# Substitutions in a minibinder directed at TssE

The target was TssE from Neisseriaceae, a baseplate subunit of the type VI secretion system. Its modelled binding site combined a helical region with neighbouring strands and loops. The binder was a 67-residue minibinder that faced this site with its second and third helices.

Target sequence: MDAALYEKLTGFYSDGLPLDGLPDGFQLVRSVLDNIQRILNSRSGSLKHLPDYGIPDLSMVYKNLPSSAHDLRYFMRKTLLKYEPRLRNLDIRLTESKDNIMVLCYQLECEIENAGAVVIDTYFMPEGTVSVKRSRA

Starting binder sequence: SPEMEKKFARYYRKIKRLGKEGKIPELQDLMMEVLAEFQAASAKDKIQFLFLMKAITRAAFKIEEQQ

Structure prediction before any mutation:
Amino acid sequence: MDAALYEKLTGFYSDGLPLDGLPDGFQLVRSVLDNIQRILNSRSGSLKHLPDYGIPDLSMVYKNLPSSAHDLRYFMRKTLLKYEPRLRNLDIRLTESKDNIMVLCYQLECEIENAGAVVIDTYFMPEGTVSVKRSRA
Amino acid sequence: SPEMEKKFARYYRKIKRLGKEGKIPELQDLMMEVLAEFQAASAKDKIQFLFLMKAITRAAFKIEEQQ
């Protein structure tokens, strides 16, 4: 048996973390973040069955600033609350990026069902992709 | 290249002027032009066009803030 024998016998990683998984909140938050990232990387109207899944085209957002940034916030809130039902009390705030490669940033303040309050940073890249990360203090 | 540096300088001057004059539609037209150039640019120049996009964005929000 290999180096995993210790972990199998004790049920822990060598640093004391449980092998069976992370605390309940970590797995749940990861799942929600992954789904949010999928939604925000979809363009509304591209799914004929779900025409309101996703957000408007980002090149159109950039071309119609500043008003389009407020419209995007509204559409993000609607599509996220509809297609990620574990979100509660979602508030979305436009933030200024300190990273030079990002044009638009939003901060999502919400509660995740059974995981508590979470702050999520979203980074809108100029080439149209969106990165989603849990905010760090 | 010196030619590209002059081009970037002209863009920054235009952004500053349009920002001071509160000309949102003209900033939006400029964003269309800069975005097309960003998409077509070499790797070396893409970062400079990104800085221009950020400058246009900041100018647009500053106008909105002052209204």
């Amino acid at each position: 048996m290999d180096a995993a024998l210790y972990e199998k016998l004790t049920g822990f990683y060598s640093d004391g973390l449980p092998l069976d998984g992370l605390p309940d909140g970590f797995q749940l938050v990861r799942s929600v973040l992954d789904n949010i990232q999928r939604i925000l990387n979809s363009r509304s109207g591209s799914l004929k069955h779900l025409p309101d899944y996703g957000i408007p085209d980002l090149s159109m957002v950039y071309k119609n600033l500043p008003s389009s940034a407020h419209d995007l916030r509204y559409f993000m809130r609607k599509t996220l609350l509809k297609y990620e039902p574990r979100l509660r009390n979602l508030d979305i705030r436009l933030t200024e990026s300190k990273d030079n490669i990002m044009v638009l940033c939003y901060q999502l303040e919400c509660e995740i069902e059974n995981a508590g309050a979470v702050v999520i940073d979203t980074y809108f890249m100029p080439e149209g992709t969106v990165s989603v990360k849990r905010s760090r203090a | 290249s010196p030619e590209m540096e002059k081009k970037f300088a002209r863009y920054y001057r235009k952004i500053k002027r349009l920002g001071k004059e509160g000309k949102i539609p003209e900033l939006q037209d400029l964003m269309m032009e800069v975005l097309a150039e960003f998409q077509a640019a070499s790797a070396k120049d893409k970062i400079q066009f990104l800085f221009l996009m950020k400058a246009i964005t900041r100018a647009a929000f500053k106008i909105e803030e002052q209204q």

On the target, the site comprised a largely helical stretch from Ser59 to His70, a strand-and-loop segment from Leu94 to Leu104, and a loop carrying Pro126 and Glu127. None of the binders was made or assayed, and all structures and effects on binding were computed. Each round compared a single substitution with the best design so far, called the template.

## Round 1: Leu35→Tyr

Binder Leu35, in helix 2, lay against target Ser59 and Lys63 and was replaced by tyrosine. In the prediction, the mutant looked about as good as the starting design, which remained the template.

Tyr35 kept those contacts, reached target Tyr62 and Pro126, and hydrogen-bonded to the Pro126 backbone. Meanwhile, binder Met53 lost contact with target Val103, which may have offset the gains.

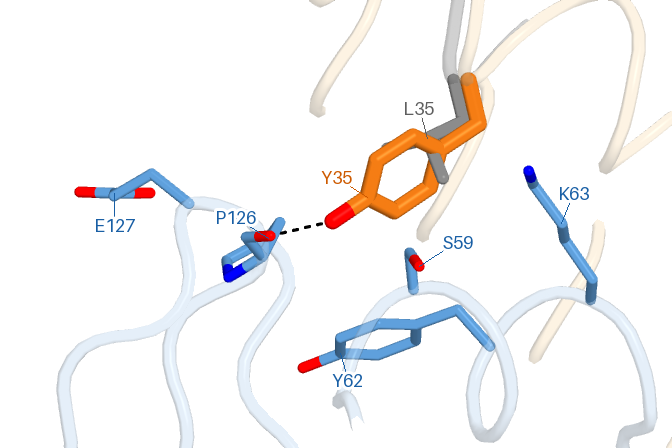
Leu35→Tyr, with the old side chain in gray, the new one in orange, and target Ser59, Tyr62, Lys63, Pro126 and Glu127 in blue. The close-ups each come from a single predicted structure, whose polar contacts are dashed; the text counts only contacts that most of the models share.

## Round 2: Thr57→Ile

In helix 3, binder Thr57 touched target Leu65 and Val103 before its substitution by isoleucine. According to the model, binding moved upward relative to the template, and Ile57 was carried forward.

Ile57 rested against target Val103 and Leu104, and binder Met32 gained contact with target Tyr62. Exchanging a hydroxyl group for a larger hydrocarbon branch probably suited these nonpolar strand residues.

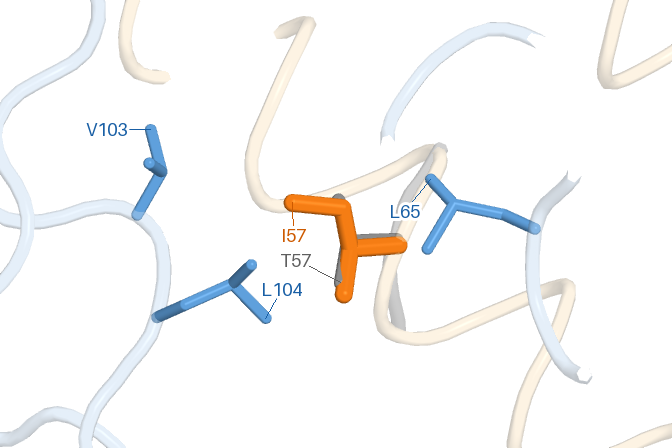
Thr57→Ile beside target Leu65, Val103 and Leu104.

## Round 3: Gln28→Arg

Arginine replaced binder Gln28, a helix 2 residue that contacted target Lys63 and Asn64 and hydrogen-bonded to the Leu65 backbone. The variant's predicted affinity was similar to that of the template, so Gln28 stayed.

Arg28 reproduced the same interactions. Both side chains are long and can donate hydrogen bonds, and the added charge apparently brought no net advantage.

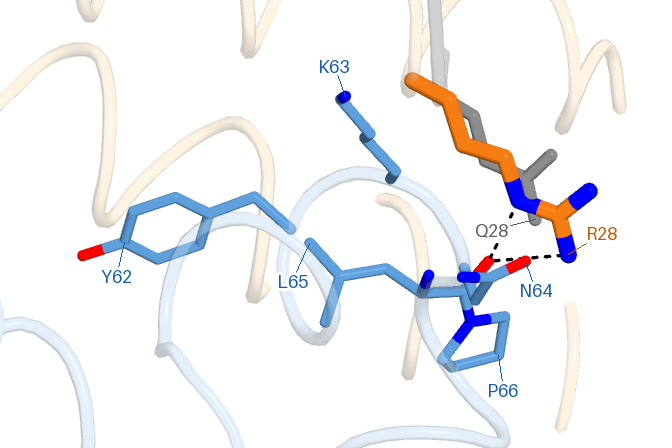
Gln28→Arg with target residues Tyr62 through Pro66.

## Round 4: Leu35→Ala

Binder Leu35, which in the current template leaned on target Tyr62, was shortened to alanine. The net result was much poorer predicted binding, and the substitution was discarded.

Ala35 still touched Tyr62, and binder Gln28 gained packing against target Leu65, so the contacts alone did not explain the drop. A methyl group buries far less surface than a leucine side chain and may have left the interface underfilled.

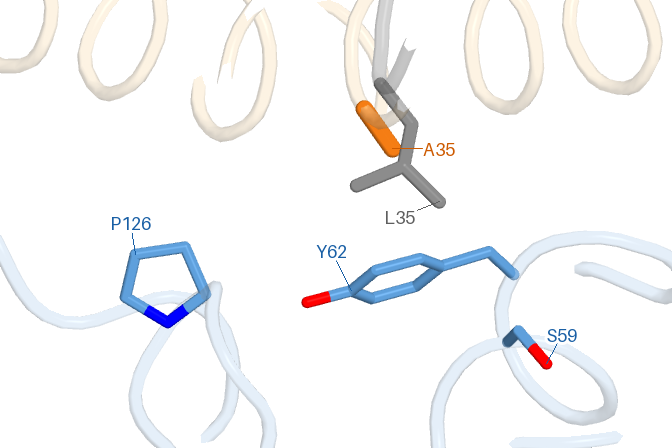
Leu35→Ala near target Ser59, Tyr62 and Pro126.

## Round 5: Phe38→Ile

Binder Phe38, in helix 2, met target Pro126 and was changed to isoleucine. Judged against the template, the computed effect was a reduction in binding, and Phe38 was retained.

Ile38 made no stable contact with the target. Aromatic rings pack well against proline, and the shorter, branched side chain probably could not reach this loop.

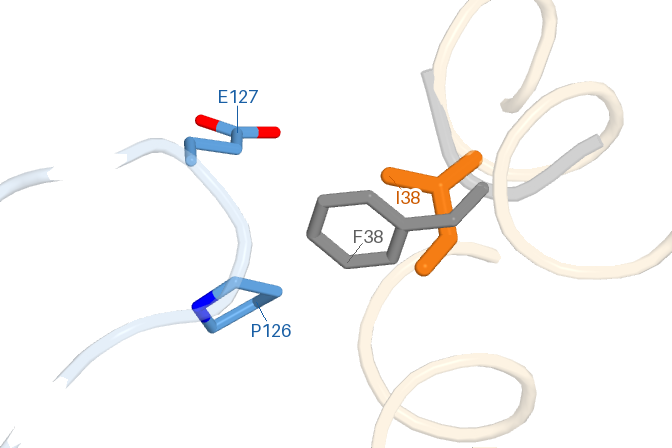
Phe38→Ile with target Pro126 and Glu127.

## Round 6: Leu35→Tyr

Tyrosine again replaced binder Leu35, now in the Ile57 template, where the leucine contacted target Tyr62. The modelled mutant looked like an improvement and became the template.

Tyr35 also contacted Tyr62, while binder Met53 again lost target Val103. The larger ring may have filled the space more fully, although the contacts offered no clear explanation. Because the same substitution had been neutral alongside Thr57, its value appeared to depend on the surrounding sequence.

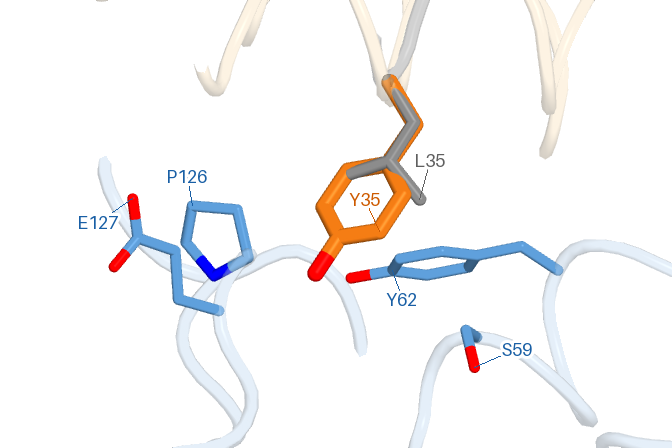
Leu35→Tyr alongside target Ser59, Tyr62, Pro126 and Glu127.

## Round 7: Leu50→Tyr

Binder Leu50, in helix 3, sat against target Ile101 and Pro126 and was exchanged for tyrosine. Binding moved downward in the model, and the template was left unchanged.

Tyr50 kept both neighbours, added target Met102 and Val103, and hydrogen-bonded to the backbones of Ile101 and Met102. Binder Tyr35 also gained target Ser59, but binder Lys54 lost its hydrogen bond to the Met102 backbone. The bulky ring may have crowded the loop and displaced an existing interaction.

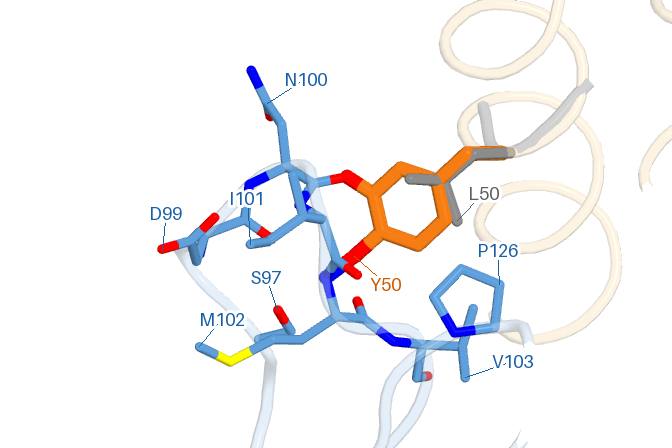
Leu50→Tyr with target Ser97, Asp99 through Val103, and Pro126.

## Round 8: Met32→Leu

Leucine was substituted for binder Met32, a helix 2 residue spanning target Tyr62 and Lys63. This variant had lower predicted affinity than the template and was not kept.

Leu32 touched Lys63 but no longer Tyr62. Since both side chains are hydrophobic, the difference probably lay in the longer reach and flexibility of unbranched methionine.

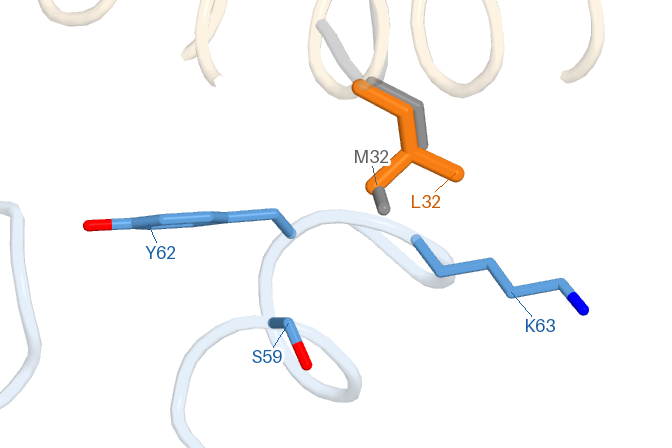
Met32→Leu beside target Ser59, Tyr62 and Lys63.

## Round 9: Met32→Glu

Binder Met32, with its contacts to target Tyr62 and Lys63, was next changed to glutamate. Overall, predicted binding was far poorer, and methionine remained.

Glu32 touched only Lys63, with no salt bridge evident. Binder Met31 lost target Tyr62 and Leu65, and binder Phe61 lost target His70. New packing elsewhere on target Ser59 and Leu65 apparently did not compensate. A carboxylate is costly to remove from water and was probably a poor partner for the Tyr62 ring and the hydrocarbon stem of Lys63.

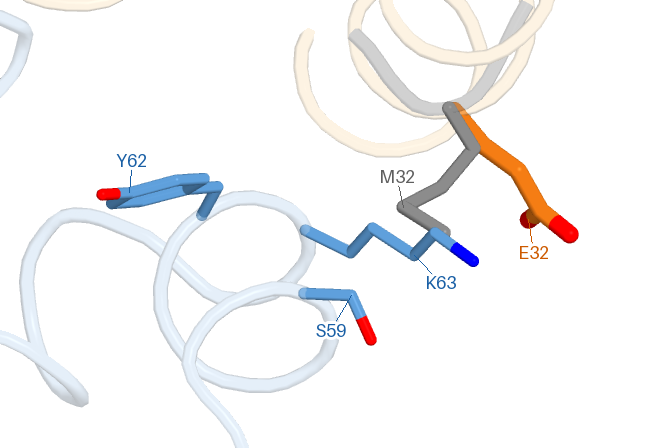
Met32→Glu with target Ser59, Tyr62 and Lys63.

## Round 10: Tyr35→Glu

Glutamate replaced binder Tyr35, whose ring lay against target Tyr62. The predicted effect was a large reduction in binding relative to the template, which kept its tyrosine.

The variant could not be placed reliably on the target, so its contacts were unknown. Together with the alanine result, this suggested that position 35 needed a sizeable, mostly nonpolar side chain.

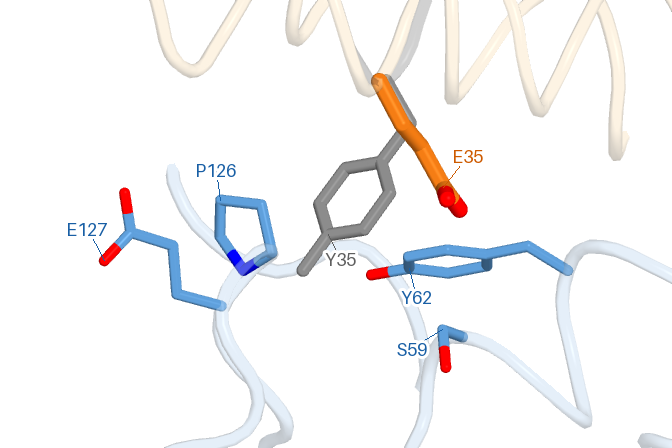
Tyr35→Glu, with the variant overlaid on the earlier design's pose, near target Ser59, Tyr62, Pro126 and Glu127.

## Round 11: Ile57→Val

Binder Ile57, in contact with target Val103 in this template, was trimmed to valine. The mutant looked like a step backward in the prediction and was set aside.

Val57 only grazed target Leu65, Val103 and Leu104. Binder Lys54 lost its hydrogen bond to the target Met102 backbone, although binder Tyr35 picked up target Ser59. Valine, one carbon smaller, was probably too short to sit firmly on the patch.

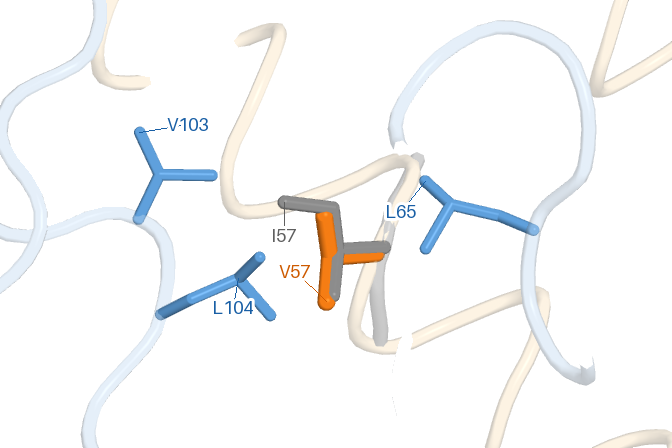
Ile57→Val near target Leu65, Val103 and Leu104.

## Round 12: Ala60→Met

In helix 3, binder Ala60 abutted target Pro66 and was replaced by methionine. Modelled binding moved sharply downward from that of the template, and Ala60 stayed.

Met60 contacted target Leu65 as well as Pro66, and binder Tyr35 and Ile57 gained target Ser59 and Leu65, respectively. However, binder Gln28 lost its packing against target Lys63 and Asn64, and binder Met31 lost Leu65. The added bulk may have wedged that part of helix 2 away from the target.

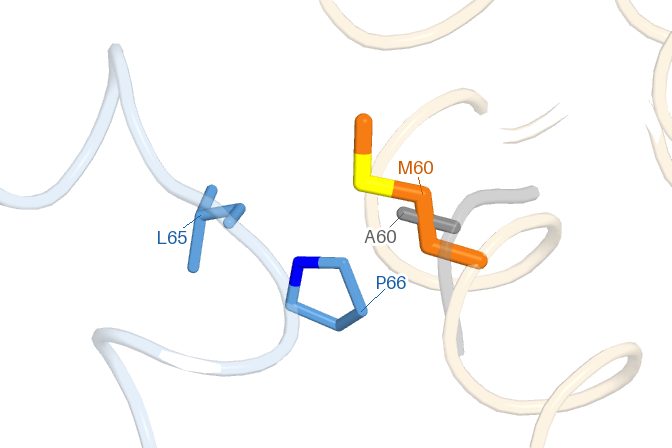
Ala60→Met beside target Leu65 and Pro66.

## Round 13: Met32→Gln

Glutamine took the place of binder Met32, which lay across target Tyr62 and Lys63. The variant's computed affinity was far lower than the template's, and it was dropped.

Gln32 retained only Lys63. Binder Met31, Met53 and Phe61 lost target Leu65, Tyr62 and His70, respectively, while binder Tyr35 and Ile57 gained contacts. Glutamine is uncharged and close to methionine in length, so polarity even without charge appeared unfavourable here.

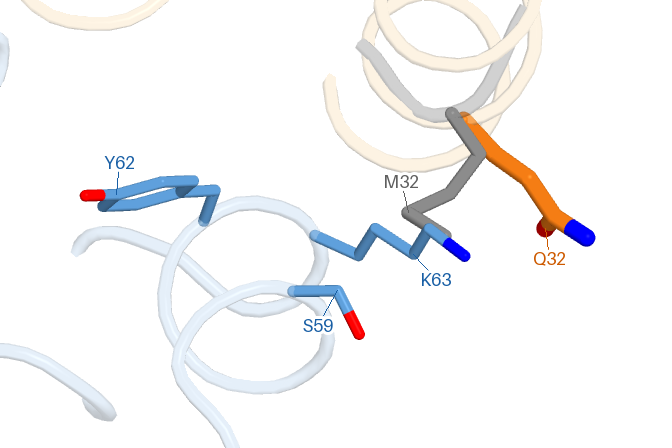
Met32→Gln alongside target Ser59, Tyr62 and Lys63.

## Round 14: Leu50→Ala

Binder Leu50, which touched target Ile101 and Pro126, was shortened to alanine. The net result was improved predicted binding, and this variant became the template.

Ala50 touched only Pro126. Elsewhere, binder Arg58 gained a hydrogen bond to target Asn100, and binder Tyr35 and Ile57 reached target Ser59 and Leu65, respectively. Binder Lys54 lost its hydrogen bond to the target Asp99 backbone. A small residue may have let the binder settle more comfortably against the loops, consistent with the penalty for tyrosine here.

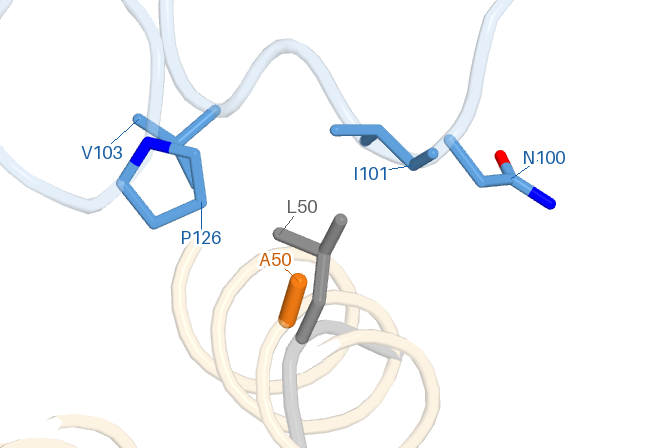
Leu50→Ala with target Asn100, Ile101, Val103 and Pro126.

## Round 15: Phe51→Leu

Binder Phe51, in helix 3, rested on target Asn100 and Ile101 and was changed to leucine. Judged against the template, the predicted effect on binding was about neutral, so Phe51 was kept.

Leu51 contacted Asn100 alone. Binder Lys54 regained its bond to the target Asp99 backbone but lost target Val103, and binder Arg58 lost its bond to Asn100. These shifts may have roughly balanced, and the aromatic ring did not seem essential.

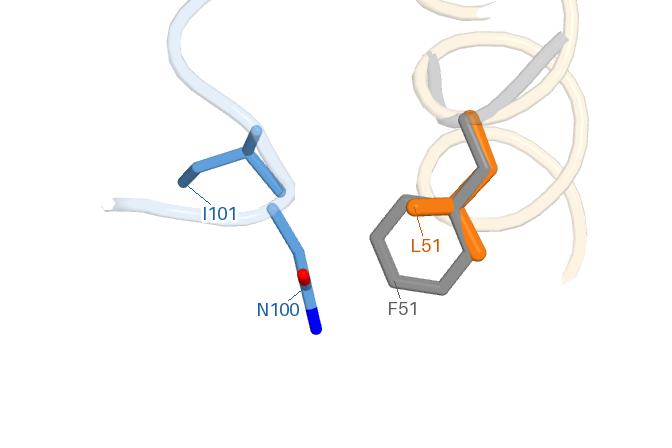
Phe51→Leu beside target Asn100 and Ile101.

## Round 16: Ile57→Lys

Lysine replaced binder Ile57, which now contacted target Leu65, Val103 and Leu104. In the model, the mutant looked like a setback, and isoleucine was retained.

Lys57 kept Leu65 and Val103, formed a salt bridge with target Glu96 and hydrogen-bonded to the Val103 backbone, but lost Leu104. Among other shifts, binder Met31 and Met32 lost target Leu65 and Tyr62, respectively, and binder Lys54 changed backbone partners. The cost of placing a charge on this nonpolar patch probably outweighed the new polar interactions.

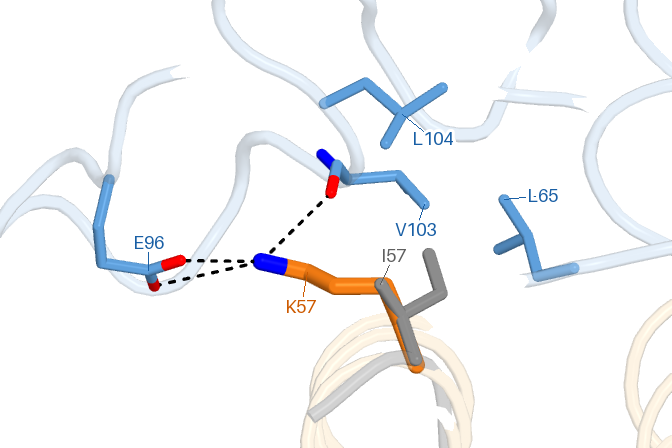
Ile57→Lys with target Leu65, Glu96, Val103 and Leu104.

## The design with Leu35→Tyr, Leu50→Ala and Thr57→Ile

The best design carried Tyr35, Ala50 and Ile57. It was predicted to bind far better than the starting design, and its interface was modelled with confidence.

Final binder sequence: SPEMEKKFARYYRKIKRLGKEGKIPELQDLMMEVYAEFQAASAKDKIQFAFLMKAIIRAAFKIEEQQ

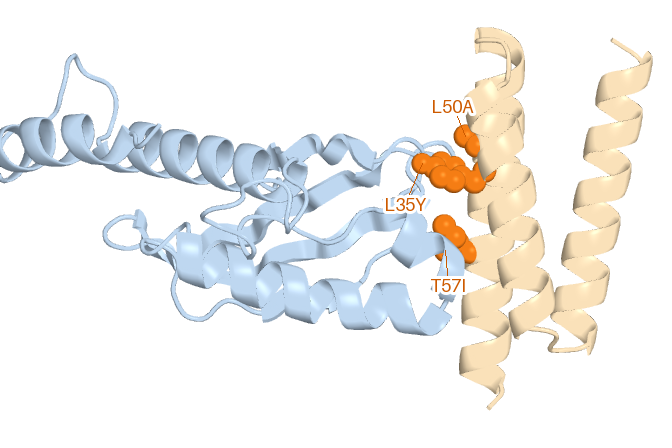
The whole final complex, with the target in pale blue, the binder in pale orange, and the side chains from Leu35→Tyr, Leu50→Ala and Thr57→Ile as orange spheres.

## What the predictions favoured against TssE

The predictions favoured nonpolar packing with side chains sized to each position. On binder helix 2, this meant methionine at 32 and a large residue at 35, preferably tyrosine when Ile57 was present, both against target Tyr62. Phenylalanine at 38 reached target Pro126. On helix 3, isoleucine at 57 best suited target Leu65, Val103 and Leu104, while alanine was preferred at 50 and 60, facing target Pro126 and Pro66, respectively.

Binder position 28 tolerated glutamine or arginine, and position 51 phenylalanine or leucine. Binder Ile24, Met31, Met53 and Phe61 supplied further packing, and Lys54, Arg58 and Glu64 made polar contacts, but these positions were not varied.

The models disfavoured polar or charged residues at binder positions 32 and 57, glutamate at 35, shorter side chains at 32, 35, 38 and 57, and added bulk at 50 and 60. Extra hydrogen bonds or a salt bridge did not raise predicted binding where the new side chain appeared too large or too polar for its surroundings.